Tuning a minibinder against D-aminoacyl-tRNA deacylase

The starting design was a 66-residue minibinder that laid one strand and one helix against D-aminoacyl-tRNA deacylase from Azoarcus sp. All structures and outcomes here were computed, and none was tested in the lab.

Target: MMALLQRVTRARVTVDGATTGEIGTGLLALVCAEQGDTEAEADKLLAKLLKLRVFADEGGRMNRSLQEVGGGLLVVSQFTLAADTSGGNRPSFANAAPADTGRALYEHFVARARAQHGEVATGRFGAMMQVELVNDGPVTIPLRIPPASAA

Starting binder: GSSDTLSVRYDEEKNEIIFRDEDGKEIRLIWDPKKNTYTITADLNKDGALFIEFLKQLNKIVEKVR

Folding the sequences together gives this model.
């Protein structure tokens, strides 16, 4: 399961002009389930995300996690995160989970995040989403938990 | 390749950085000179791959246009 994390001072997702989720200071997390992922990969990815030290301490060093600073987590599904360009000039998305599996793992990830973290907002899986964000840094961190059955 | 042919241009009059793929899809980064902040708006269904590539390159881009 893959994520791309963007540290933000604000981020918002809209669908048809209506806000579905918004955070202040925190992380925008683009997520994509891969072929062969289970809830175990989603849980490991979330644990790594929540512990990642990308926020400043009192001395200005990146020694604080999202949970320690009480920041927001905005979780957004994005299947193009699984893009593979190694096979030529056209991207391949064959590594992305099928839509039904991808939705189930996304919903599991969000539910587990809400159980473990105070501020969790989301996009809408499968909807036409517009994202707006204000960068903090910028700090951009790719994360991946490979599927146990790497095919 | 087609995913590797991203063009980057800077619009000095609007303080915008414009990413464009070969299909003509664009992402605009809007600089606020008062706050020294960069605002990004993207359509994740149409421009999701371009948005991801833009985020991965964002630190390098910000350095170029200071």
């Amino acid at each position: 399961m893959m994520a791309l994390l963007q540290r933000v001072t604000r981020a918002r997702v809209t669908v048809d002009g209506a806000t579905t989720g918004e955070i202040g200071t925190g992380l925008l997390a683009l997520v994509c389930a891969e072929q062969g992922d289970t809830e175990a990969e989603a849980d490991k990815l979330l644990a790594k995300l929540l512990k990642l030290r990308v926020f400043a301490d009192e001395g200005g060093r990146m020694n604080r996690s999202l949970q320690e600073v009480g920041g927001g987590l905005l979780v957004v599904s994005q299947f193009t995160l699984a893009a593979d360009t190694s096979g030529g000039n056209r991207p391949s998305f064959a590594n992305a989970a099928p839509a039904d599996t991808g939705r189930a793992l996304y919903e599991h990830f969000v539910a587990r995040a809400r159980a473990q973290h105070g501020e969790v907002a989301t996009g809408r899986f499968g909807a036409m989403m517009q994202v707006e964000l204000v960068n903090d840094g910028p700090v951009t961190i790719p994360l991946r938990i490979p599927p146990a059955s790497a095919a | 390749g087609s995913s590797d042919t991203l063009s980057v241009r800077y619009d000095e009059e609007k303080n915008e950085i414009i990413f464009r793929d070969e299909d003509g899809k664009e992402i605009r980064l809007i600089w606020d000179p008062k706050k020294n902040t960069y605002t990004i708006t993207a359509d994740l269904n149409k421009d999701g791959a371009l948005f991801i590539e833009f985020l991965k390159q964002l630190n390098k881009i910000v350095e170029k246009v200071r």

The binder's fourth strand paired with the target's backbone through hydrogen bonds from Tyr38 to Asn135, Ile40 to Leu133 and Ala42 to Val131. Its helix followed, placing Leu44, Phe51, Ile52, Leu55 and Leu58 on a largely hydrophobic surface. Each mutant was built from, and compared with, the best design up to that point, the current lead.

The first mutant, Thr39 to Glu with Asn59 to Asp, was predicted to be harmless but no improvement. On the strand, Glu39 formed a salt bridge with the target's Arg10, yet sat close to the negative Glu132, which threonine had simply rested against. Attraction and repulsion may have cancelled. On the helix, Asp59 kept little of asparagine's contact with the target's Pro138.

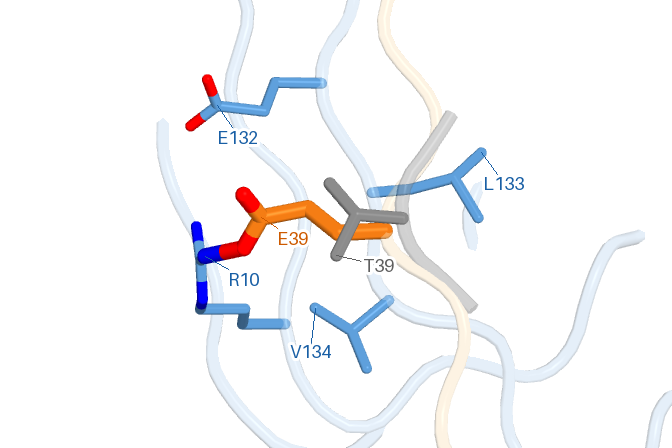
Thr39 to Glu near Arg10, Glu132 and Val134, with the old side chain gray, the new one orange and target residues blue. The close-ups each come from a single predicted structure, whose polar contacts are dashed; some don't hold up in repeat predictions, and the text doesn't count them.

Leu44 to Val with Leu55 to His was predicted to bind more weakly, and its placement was uncertain. Leu44, at the start of the helix, had covered the target's Met129 and Val131, while Leu55 lay on Leu4 and Gln6. Valine is shorter and histidine more polar, so either could have spoiled the fit.

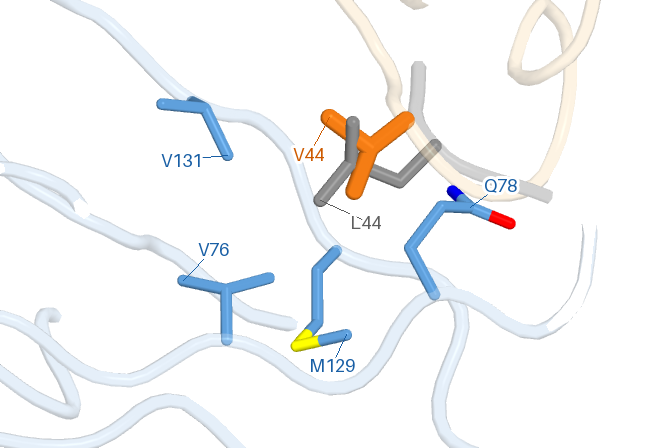
Leu44 to Val beside the target's Val76, Gln78, Met129 and Val131.

Tyr38 to Val, on its own, was predicted to be helpful and became the current lead. Both residues made the same backbone hydrogen bonds to the target's Asn135, so the ring was not needed for pairing. The binder's Val62 gained contact with Pro138, while Thr39 left Glu132. Perhaps the smaller, strand-friendly valine let the helix settle closer.

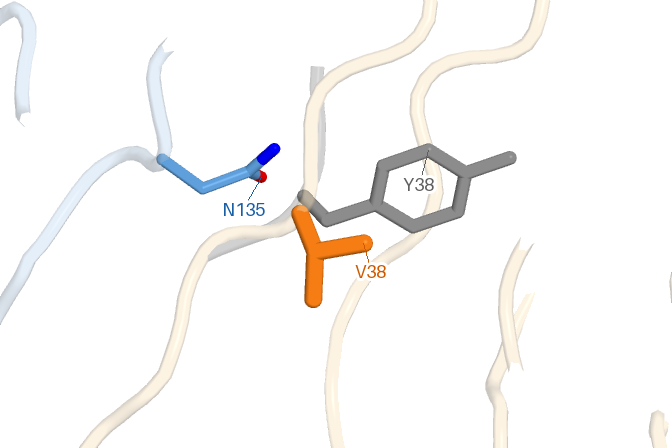
Tyr38 to Val opposite the target's Asn135.

Thr39 to Glu and Asn59 to Asp returned alongside Ile52 to Val, and this mutant was predicted to bind more tightly. All three were kept. Glu39 again bridged to the target's Arg10, now without crowding Glu132, and Asp59 only grazed Pro138. Mid-helix, Val52 held on to Leu81 but gave up isoleucine's contacts with Gln78 and Thr80. Because the lead had also changed since the pair was first tried, valine cannot take sole credit.

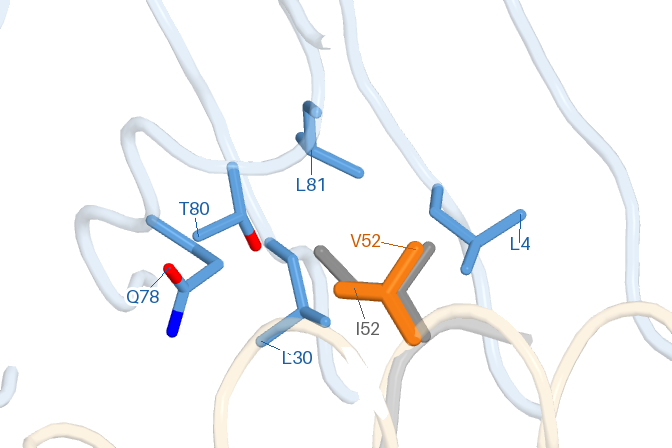
Ile52 to Val near the target's Gln78, Thr80 and Leu81.

Arg28 to Lys with Asn45 to Glu was predicted to make little difference, so the lead stood. Position 28, on the third strand, had no lasting contact with the target in either form. Early in the helix, Glu45 leaned on the target's Met128 as asparagine had.

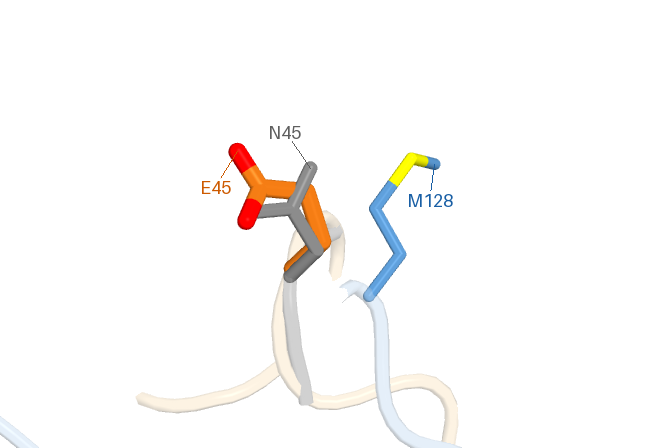
Asn45 to Glu next to the target's Met128.

A single substitution, Leu55 to Lys, was predicted to be very harmful, leaving no reliable bound arrangement. Leucine had nestled against the target's Leu4 and Gln6, with its backbone bonded to Thr140. Burying a charge there would be costly. Together with the earlier histidine mutant, this suggested a need for a hydrophobic side chain.

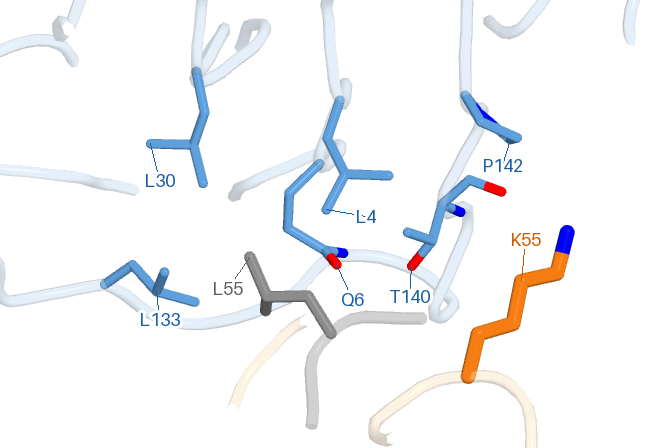
Leu55 to Lys, laid onto the earlier design's pose, near the target's Leu4, Gln6, Leu30 and Leu133.

Ser3 to Gly left predicted binding about the same and was not adopted. Neither residue, in the loop at the binder's N-terminus, made steady contact with the target.

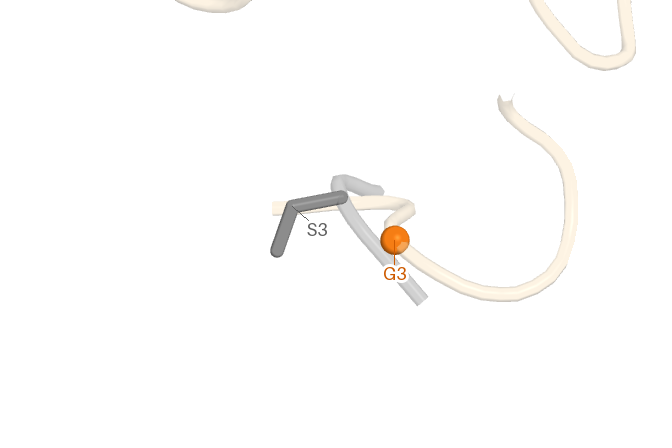
Ser3 to Gly, with no target residue close enough to draw.

Glu39 to Met with Leu44 to Lys was predicted to bind much more weakly. Met39 touched the target's Glu132 but could not keep the salt bridge to Arg10. Lys44 traded Val131 for Val76 and Gln78 and hydrogen-bonded to the backbone of Ser77, yet found no acidic partner. The lost ion pair, the poorly compensated charge or both may have been responsible.

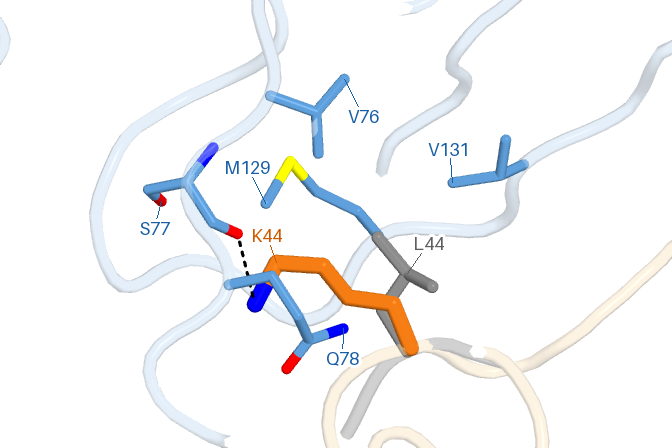
Leu44 to Lys among the target's Val76, Ser77, Gln78, Met129 and Val131.

Three strand substitutions, Thr37 to Phe, Ile40 to Arg and Ala42 to Ile, were together predicted to be severely harmful, and the binder could not be placed with confidence. Thr37 had touched the target's Val134, Ile40 had packed and paired with Leu133, and Ala42 had paired with Val131. Extra bulk, and a charge beside Leu133, plausibly disrupted the pairing, though no one change could be singled out.

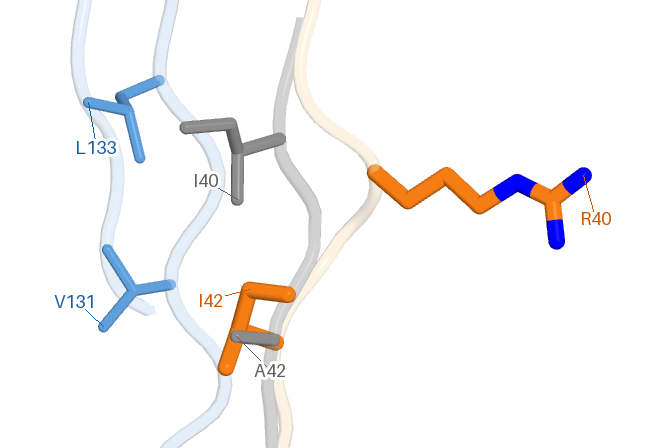
Ala42 to Ile and Ile40 to Arg opposite the target's Val131 and Leu133.

The helix substitutions Asp47 to Tyr and Val65 to Ile were predicted to be helpful, and both entered the current lead. Neither position touched the target steadily before or after, so the contacts did not explain the gain.

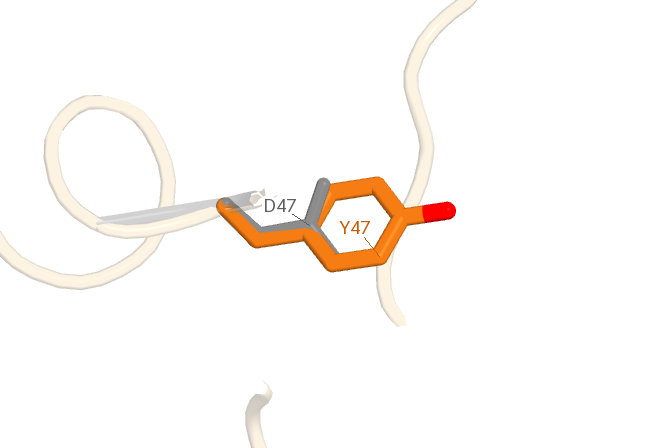
Asp47 to Tyr, with no target residue within drawing range.

For Asp4 to Tyr with Thr41 to Lys, the prediction was weaker binding. In the N-terminal loop, Tyr4 newly reached the target's Pro91. On the strand, Thr41 had rested on Gln130 and Glu132, whereas Lys41 kept only Glu132 and formed no salt bridge with it. Losing threonine's compact, strand-favoring shape may have been the cost.

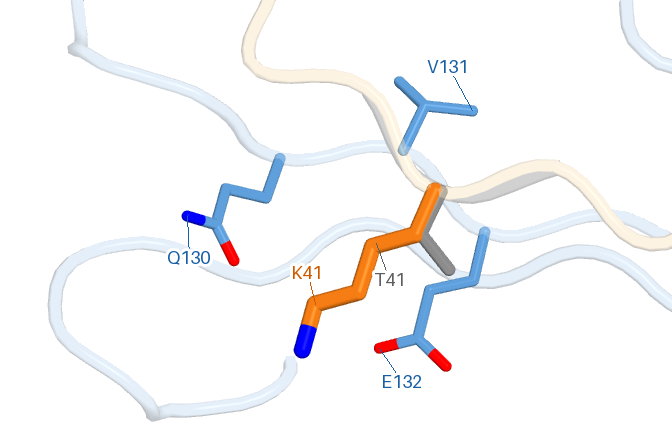
Thr41 to Lys across from the target's Gln130, Val131 and Glu132.

Leu29 to Ala was predicted to bind much more tightly and became the current lead. This third-strand position made no steady target contact either way, but the interface shifted. The binder's Asn36 gained a backbone pairing with Gly137, Val38 met Pro138, and the backbone of Gly48 bonded to Thr80, while Val38 and Asn45 each lost a hydrogen bond. Removing bulk within the binder may have let its strand and helix sit better.

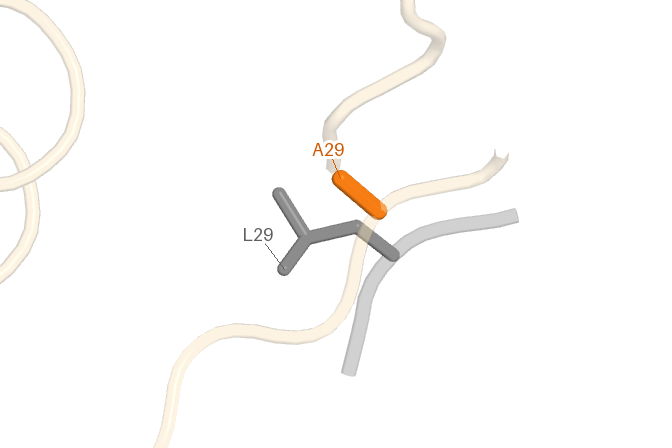
Leu29 to Ala, with no target residue near enough to show.

Thr37 to Ile with Ala42 to Ser was predicted to be very harmful. The contacts offered little explanation: Ile37 still lay on the target's Val134, and Ser42 still paired with Val131. Both mutants that altered these two strand positions had enlarged them, hinting at limited room without showing which one mattered.

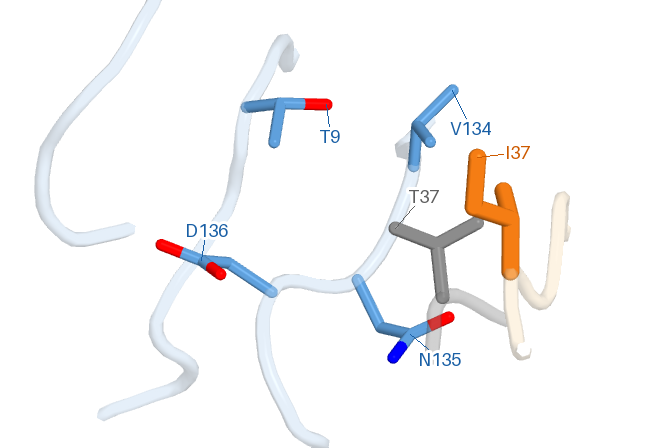
Thr37 to Ile near the target's Thr9, Val134, Asn135 and Asp136.

Tried alone, Asp4 to Tyr was predicted to be harmless, and the lead was unchanged. This time tyrosine, like aspartate, made no lasting target contact. That pointed to Lys41 as the likelier cause of the earlier loss, although the lead had since gained Ala29.

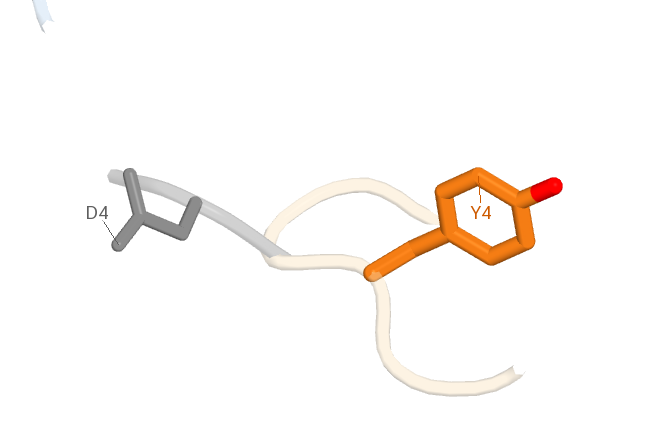
Asp4 to Tyr, with the old binder laid onto the new pose and no target residue close enough to draw.

Ser3 to Gly with Glu53 to His was predicted to be neutral and was set aside. Gly3 just brushed the target's Asn89, while helix position 53 stayed out of steady contact with either side chain.

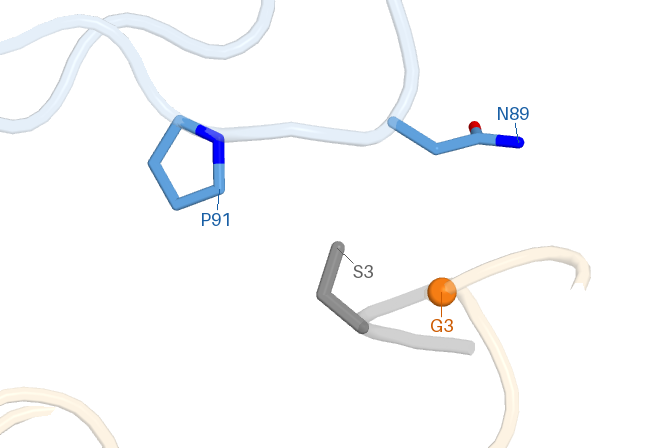
Ser3 to Gly near the target's Asn89 and Pro91.

Leu44 to Lys with Leu58 to Tyr was predicted to bind far more weakly. Both nonetheless added hydrogen bonds, Lys44 to the target's Ser77 and Gln78, and Tyr58 to Gln6 and Asn135, while keeping the leucines' packing partners. Lys44 had now appeared in two large losses, suggesting that such bonds did not repay burying its charge, although it was never tried alone.

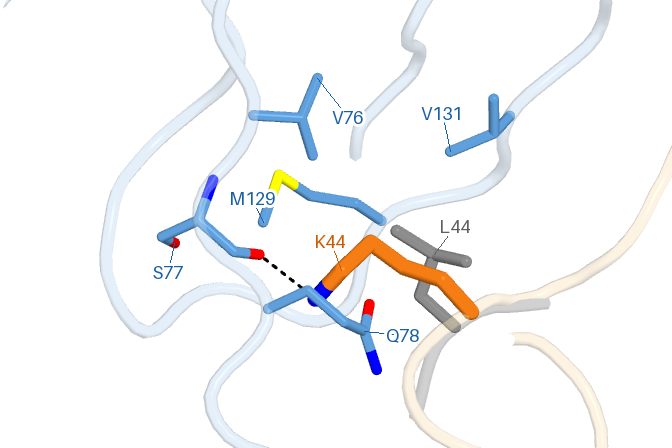
Leu44 to Lys beside the target's Val76, Ser77, Gln78, Met129 and Val131.

Asn45 to Gly with Ala49 to Leu was predicted to be harmless, with no gain to keep. Gly45 lost most of the contact with the target's Met128, while Leu49 stayed on Thr80 and extended to Pro91. These helix changes may have offset each other, or both positions may simply be tolerant.

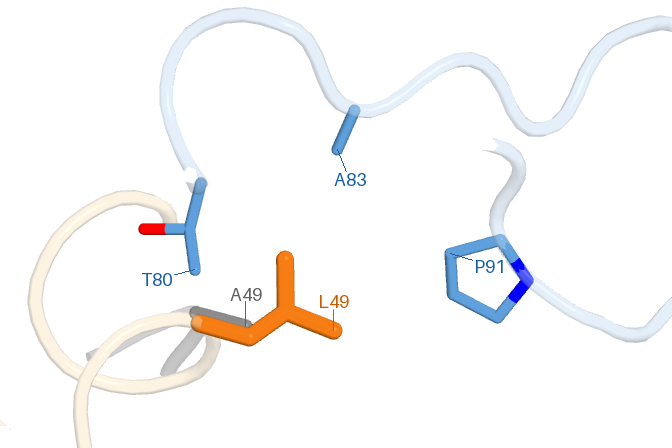
Ala49 to Leu near the target's Thr80, Ala83 and Pro91.

The best design was therefore the lead that emerged from Leu29 to Ala, also carrying Val38, Glu39, Tyr47, Val52, Asp59 and Ile65. It was predicted to bind much more tightly than the start, with a confidently modelled interface.

Final binder: GSSDTLSVRYDEEKNEIIFRDEDGKEIRAIWDPKKNTVEITADLNKYGALFVEFLKQLDKIVEKIR

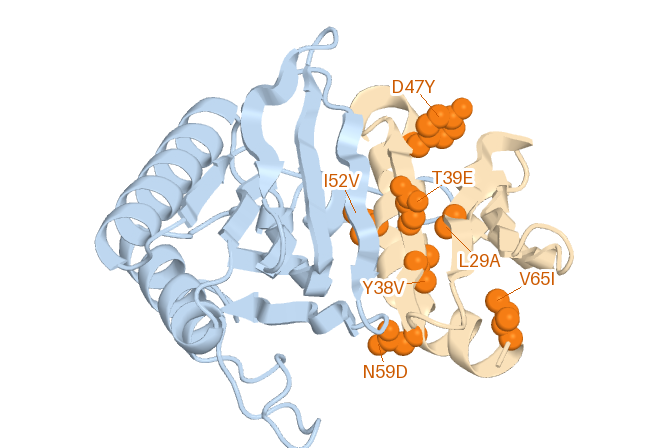
The final complex, with the target pale blue, the binder pale orange and side chains that differ from the start as orange spheres.

For this target, the predictions favor a binder strand spanning positions 36 to 42, paired with the target's Gly137, Asn135, Leu133 and Val131. They favor compact residues along it, with threonine at 37 and 41, valine at 38, isoleucine at 40 and alanine at 42, plus a glutamate at 39 that reaches Arg10 while avoiding Glu132. On the helix, they favor hydrophobic side chains: Leu44 on the target's Met129 and Val131, Phe51 on Leu30 and Leu133, Val52 on Leu81, Leu55 on Leu4 and Gln6, and Leu58 on Pro138. Away from the interface, a small residue at 29 was strongly preferred to leucine, while positions 3, 4 and 45 appeared forgiving. The predictions argue against a charge at 55, probably also at 44, and against enlarging the paired strand's side chains at 37 and 40 to 42. Extra hydrogen bonds were no guarantee of tighter predicted binding.